# Reshaping a nanobody against a mushroom BTB domain protein

The target was a BTB domain-containing protein from Agaricus bisporus var. burnettii, possibly a single domain of it: MQATTESFTSVPEDLIIRGADIVFMTDDGSKFHVHAYFFTRESVYWQQKLTGHNKPHHPLSKRYTPNDPYIIQDVDSRDLRKFLRVFYNTRYGDYSFFSKFDWIDILSIAHKWEFPQVKALSKRYLGTMGYGVVERTCGVHCTRIVDDEMIDRSYPNQVYLISCGHEI

The starting binder was this nanobody (VHH): QVKLQESGGGLVQPGESLTLSCAVSVRLKSLIKTGWYRQAPGKQREMVASILGLVFPKYLDSVKGRFTVSRDNTKNTVKLQMNSLKPEDTAIYYCNAVKRGPADDDEYWGQGTQVTVSS

The two are predicted to dock like this:
Amino acid sequence: MQATTESFTSVPEDLIIRGADIVFMTDDGSKFHVHAYFFTRESVYWQQKLTGHNKPHHPLSKRYTPNDPYIIQDVDSRDLRKFLRVFYNTRYGDYSFFSKFDWIDILSIAHKWEFPQVKALSKRYLGTMGYGVVERTCGVHCTRIVDDEMIDRSYPNQVYLISCGHEI
Amino acid sequence: QVKLQESGGGLVQPGESLTLSCAVSVRLKSLIKTGWYRQAPGKQREMVASILGLVFPKYLDSVKGRFTVSRDNTKNTVKLQMNSLKPEDTAIYYCNAVKRGPADDDEYWGQGTQVTVSS
């Protein structure tokens, strides 16, 4: 009857995204029914997280169900919804609904989750808005940066992406 | 490494209550799943109650309404309140936790605590 309170899309809740095969859940209990393909194709990080078990032939839909979802702890539901619109936008080529702040949030997530094409897209749109994006490698051990933020947005017209895996 | 230490088991009469506690050696916020399993002699270990993430509890059907799982992030403990205990609840109860790993998730178990409900 209910239980679809946290669809990621802007469509009405009674229009379930067809072919969705996994469920993400953020810390606030919001559930997102998504297609794993966007994640496993575009992100080595997510390919490892979703298919790195010793059972590559097991359907993902049997592992990350509404009653046993994949728990996301590092992105809240508001930001995840924003990020998912990159893949699920039905107005092809039209991202005019994203502000520069939205693109900075998306860029932060794409950097953390290793989505190189989403990073490139975000950089392109930020560039059209007068924002520079600079990538930095932090020092030897960046555990404090990895725990808190991988992006420095304190500058007026630039954002810095911080990488702590500099050896490989 | 996550270490789990159960306490609170014992012998009780039918209808009585027990509270199990599990002390966890890391912040509970860093765990994606915490909960309780039980194993009676000659039976397979079964999930009794768990918390997915911070807020989503799940229960074995036979304990719904009688058992309540909760977490105290300040004391880093996971608790199982067991009310209206029945002889069928007699088992060793194990604390369980899952932590996100780089490729696969890591699962951890306590040593177990015995709960015996007189028949």

The starting site included the target's strand residue M25, loop residues D27, N67, Y70, I71 and Q73, and helical K49. The binder's CDR1 loop met target I71 and Q73, CDR2 reached target M25, D27, K31 and N67, and CDR3 lay against target K49, Y70 and I71.

Every structure and binding judgment here came from computation, and none was measured. Numbering is sequential along each chain, not an antibody scheme, and residues belong to the binder unless marked as the target's.

## CDR2 and CDR3 around the target's N67–I71 loop

The first variant, L52->M + R100->N, was strongly disfavored by the calculation. In CDR2, L52 had grazed target M25 and the N67–I71 loop. In CDR3, R100 had packed against target K49 and Y70, despite the lysine's like charge, and hydrogen-bonded to target Y70 and the I71 backbone. Asparagine was plausibly too short for that job, but the variant had no reliable pose, and either swap could have been responsible.

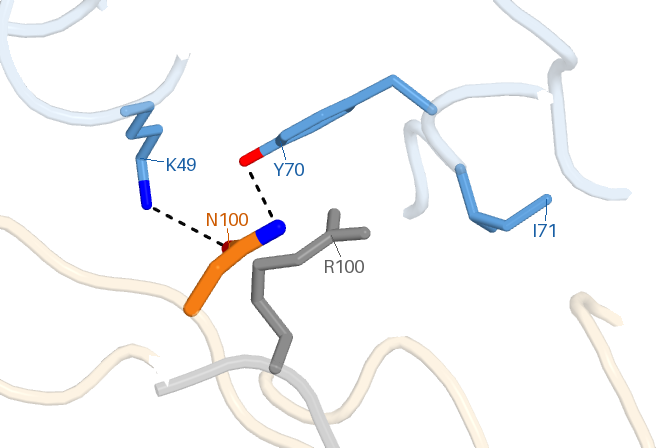
R100->N beside target K49, Y70 and I71, with the old side chain gray, the new one orange and target residues blue. In every panel, a dashed line is a polar contact in that particular model; only those that persist from model to model count as bonds in the text.

With K58->Y + D104->M, the modelled interface improved, making this the best design so far. Y58 in CDR2 still rested on target N67, without the lysine's hydrogen bond. In CDR3, D104 had made no steady contact, whereas M104 brushed target Q48, G52 and N54.

The pose also shifted. K33 in CDR1 gained a salt bridge to target D68, and F56 in CDR2 spread onto target D28 and G29. Meanwhile K29 and L31 lost their backbone hydrogen bonds to target Q73, and I32 loosened from target I71. The gain may have come from this resettling, and neither swap could be credited alone.

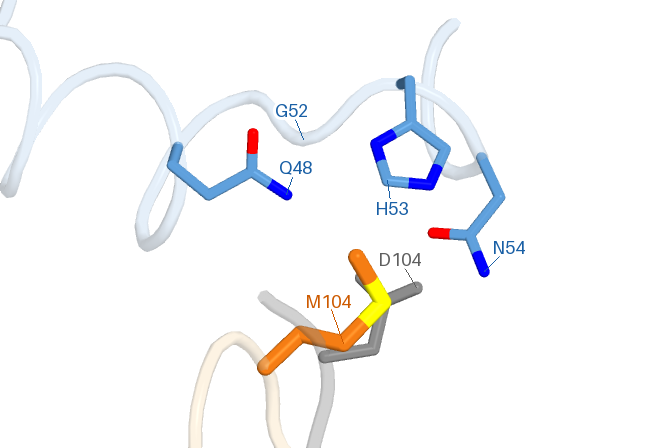
D104->M near target Q48, G52, H53 and N54.

## The M25–G29 patch and the CDR3 flank

Predicted affinity was far lower for F56->Y + R100->E. F56 had lain across target M1, M25, D27, D28 and G29, while R100 held target Y70 and the I71 backbone. The variant could not be placed with confidence. A hydroxyl may have fitted poorly into that patch, or glutamate may have failed because it cannot donate arginine's hydrogen bond.

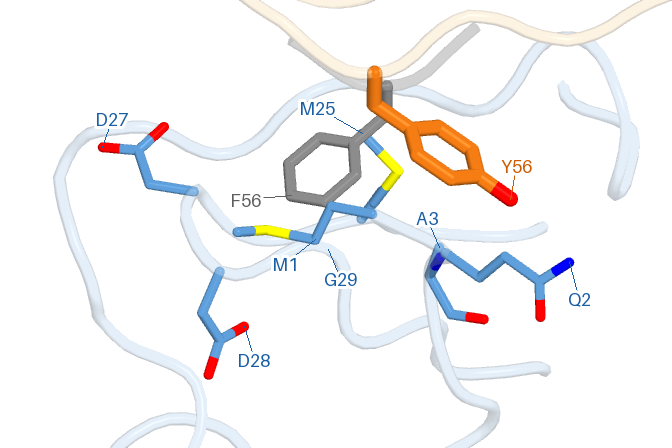
F56->Y laid onto the earlier pose, with target M1, M25 and D27–G29.

Y58->F + D105->Y made the modelled interface deteriorate sharply, leaving no dependable pose. One swap removed the hydroxyl from the ring on target N67. The other put a bulky ring where a small CDR3 acid had skimmed target Y70. Their effects could not be separated.

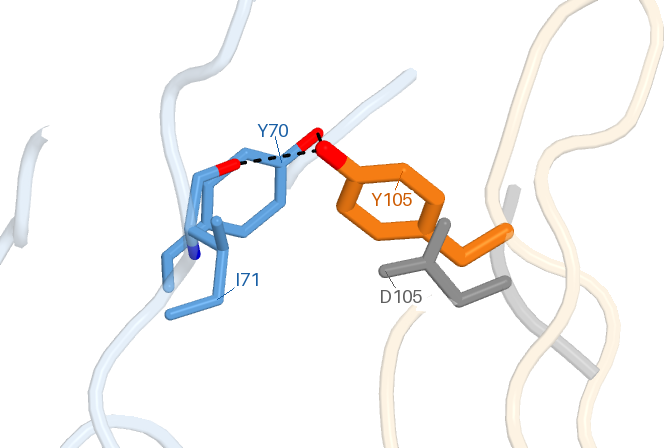
D105->Y beside target Y70 and I71.

The calculation strongly disfavored F56->E + M104->D. Acids replaced both the ring on the target's M25–G29 patch and the methionine near target G52, and no convincing pose emerged. Glutamate near target D27 and D28 would be expected to add repulsion as well as lose packing.

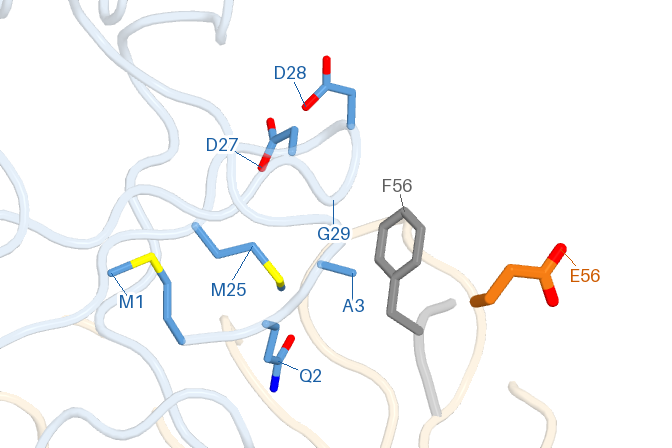
F56->E with target M1, M25 and D27–G29.

For F56->R + D105->Y, predicted affinity was much lower. Arginine might seem suited to target D27 and D28, but it sacrificed the phenyl ring that lay against them, and the binder's placement became uncertain. Because the tyrosine swap near target Y70 came along again, this was no clean test of arginine.

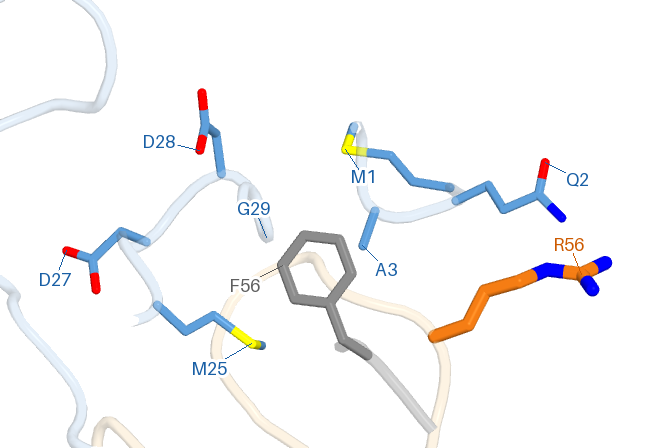
F56->R with target M1, M25 and D27–G29.

## CDR3 beside target K49 and Y70

G101->S was favored by the calculation and carried forward. G101 had only grazed target K49, whereas S101 made a backbone hydrogen bond to it. Glycine had made such a bond in the starting pose, so serine was not essential for it. Being less flexible, serine may have steadied the loop in a bonding conformation.

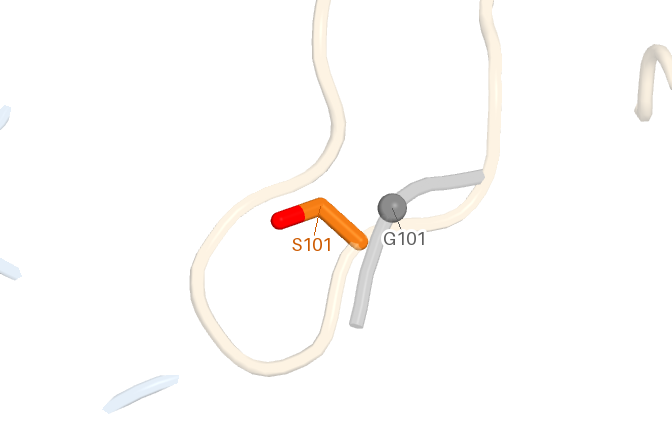
G101->S, with no target residue close enough to be drawn.

After D105->S, the modelled interface deteriorated severely, and no trustworthy pose remained. The aspartate's faint contact with target Y70 did not explain so large a loss. Its charge may have helped organize CDR3, which would also fit both variants that carried tyrosine here.

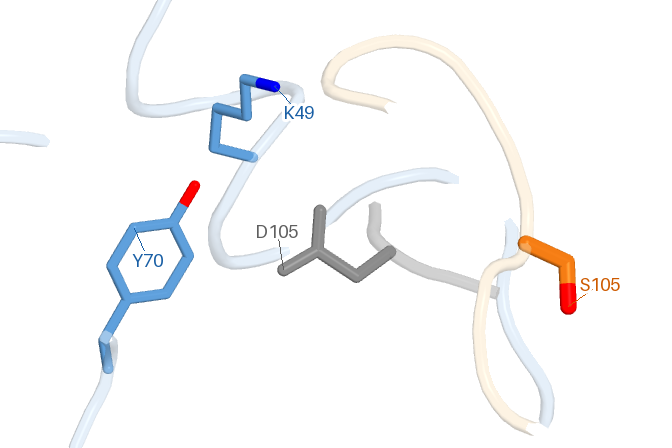
D105->S laid onto the earlier pose, with target K49 and Y70.

## The edges of the interface

Predicted affinity was higher with V55->N + P57->L, and both CDR2 swaps joined the best design so far. Position 55 made no steady target contact before or after, and L57 added only a light touch on target M1. Packing on target D27, however, passed from F56 to L54. Replacing two conformationally restrictive residues may have let the loop settle differently, though their separate shares were unknown.

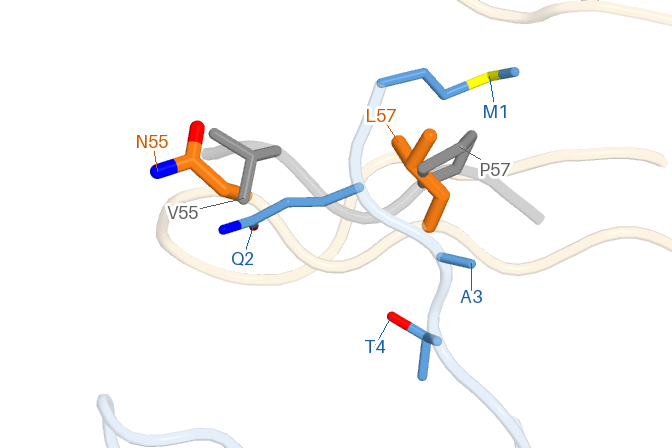
V55->N + P57->L near target M1, Q2, A3 and T4.

N55->L + A103->M was heavily disfavored by the calculation. Position 55 stayed clear of the target, yet L54 lost its packing on target D27. In CDR3, A103 had made a backbone hydrogen bond to target K49, while M103 merely brushed target Q48 and K49. Both loops thus lost contacts despite carrying more hydrophobic bulk.

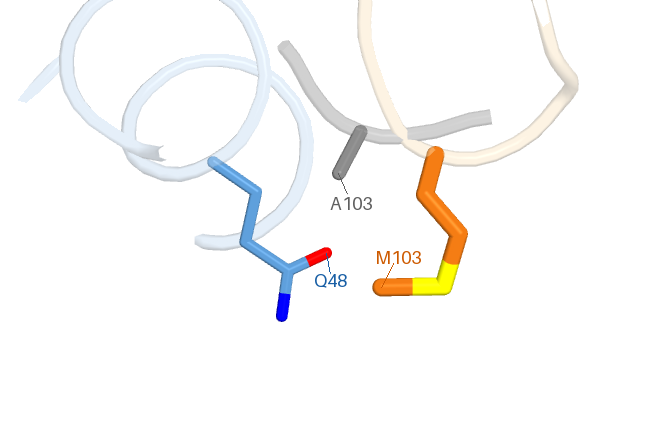
A103->M beside target Q48.

The CDR1 swap I32->L gave far lower predicted affinity. I32 had only light contact with target I71 and Q73, yet its isomer left the binder without a reliable pose. The contacts did not account for this, although isoleucine's branching near the backbone may have supported the loop carrying K33.

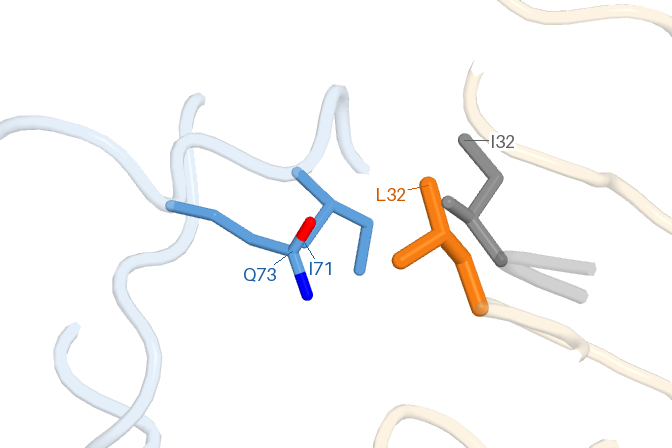
I32->L beside target I71 and Q73.

The calculation disfavored Y59->R. Neither residue at this CDR2 position made steady contact with the target, so the cause was presumably indirect, perhaps added charge or weaker support for the loop.

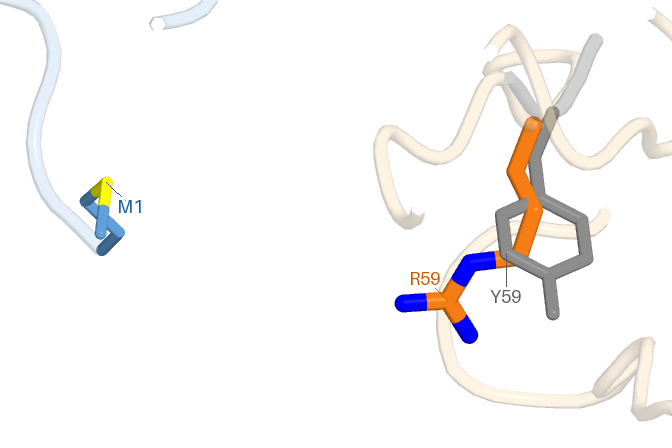
Y59->R with target M1.

With N55->V + M104->D, both returns to starting residues, the modelled interface deteriorated greatly. M104 had by then settled against target G52 and H53, and D104 instead formed a salt bridge with target K55. V55 gained packing on target M1, but L54 again lost target D27. The new contacts apparently did not repay those given up, a reminder that an extra salt bridge does not guarantee a gain.

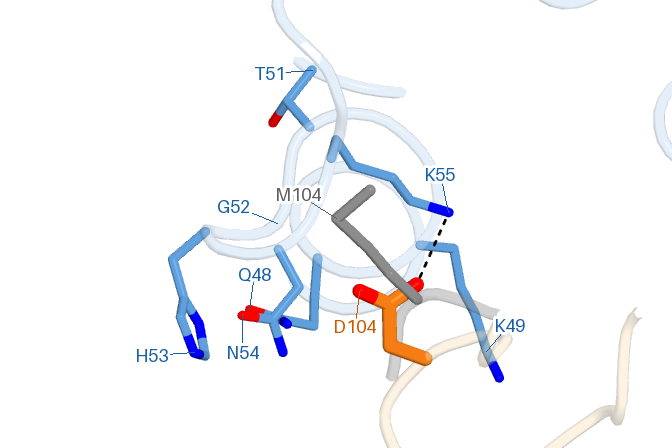
M104->D with target Q48, K49 and T51–K55.

## The CDR2 stretch from L52 to F56

Predicted affinity was much lower after N55->G, and the complex could not be modelled with confidence. N55 had no steady target contact to lose, so this single swap pointed to a role in loop shape. Asparagine often stabilizes turns, which could explain why flexible glycine and the variants with nonpolar leucine or valine all fared worse.

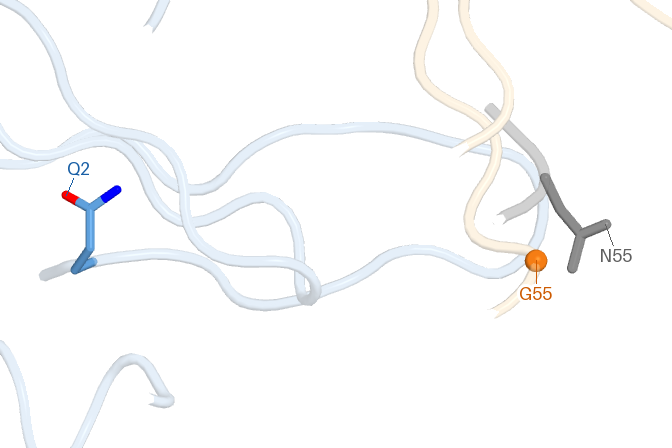
N55->G near target Q2.

L52->F was strongly disfavored by the calculation. Leucine had lightly touched target M25, N67, D68, P69 and I71, which might suggest a pocket with room to spare. Phenylalanine yielded no credible pose, so the space was probably ill-shaped for a larger, rigid ring.

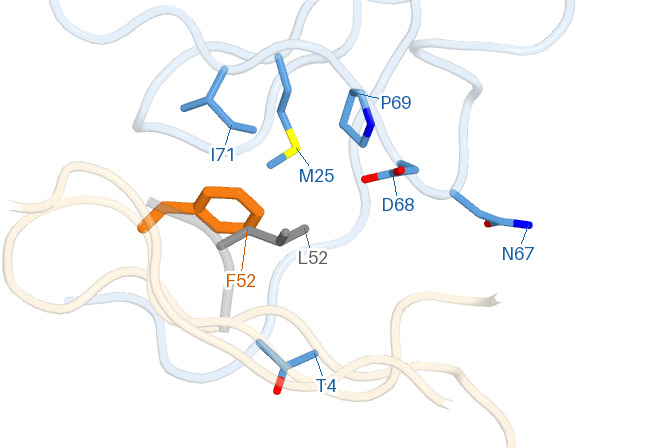
L52->F among target M25, N67, D68, P69 and I71.

The modelled interface deteriorated steeply with G53->D + F56->Y, which left the pose uncertain. G53 had skimmed target I71, and F56 had covered target M25, D28 and G29. Aspartate may have crowded the loop or strained its backbone. Tyrosine at 56 again came with another swap, so its own cost remained unresolved.

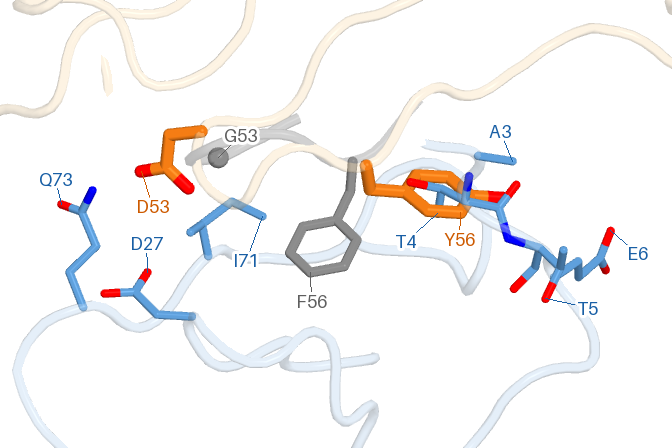
G53->D + F56->Y laid onto the earlier pose, with target A3–E6, D27, I71 and Q73.

## The whole interface

The best design overall carried V55->N + P57->L + K58->Y + G101->S + D104->M: QVKLQESGGGLVQPGESLTLSCAVSVRLKSLIKTGWYRQAPGKQREMVASILGLNFLYYLDSVKGRFTVSRDNTKNTVKLQMNSLKPEDTAIYYCNAVKRSPAMDDEYWGQGTQVTVSS

The calculation strongly favored it over the start, although its predicted interface was only moderately confident.

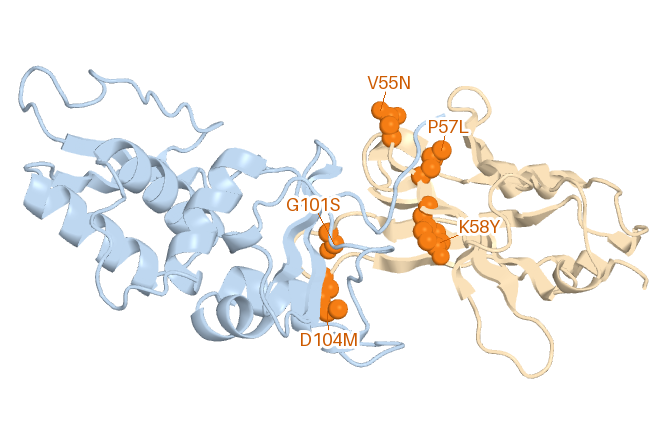
The final complex, with the target pale blue, the binder pale orange and side chains that differ from the start as orange spheres.

Against this target, the predictions favored nonpolar CDR2 side chains on the target's M25–G29 patch, with L54 on target D27 and the F56 ring on target M25, D28 and G29. The target's N67–I71 loop took mixed chemistry: aromatic Y58 on target N67, framework M47 on target N67 and D68, positive K33 paired with target D68, and the long donor R100 reaching target Y70 and I71. Target K49 was held by backbone hydrogen bonds from the compact S101, P102 and A103, while flexible, nonpolar M104 lay on target G52 and H53.

The predictions also favored keeping I32, L52, N55, Y59 and D105, where single swaps were costly despite little or no target contact. They argued against a ring at 52 and, on the weaker evidence of paired swaps, against charge or a hydroxyl at 56, shorter side chains at 100, bulk at 103, and acids at 53 or 104.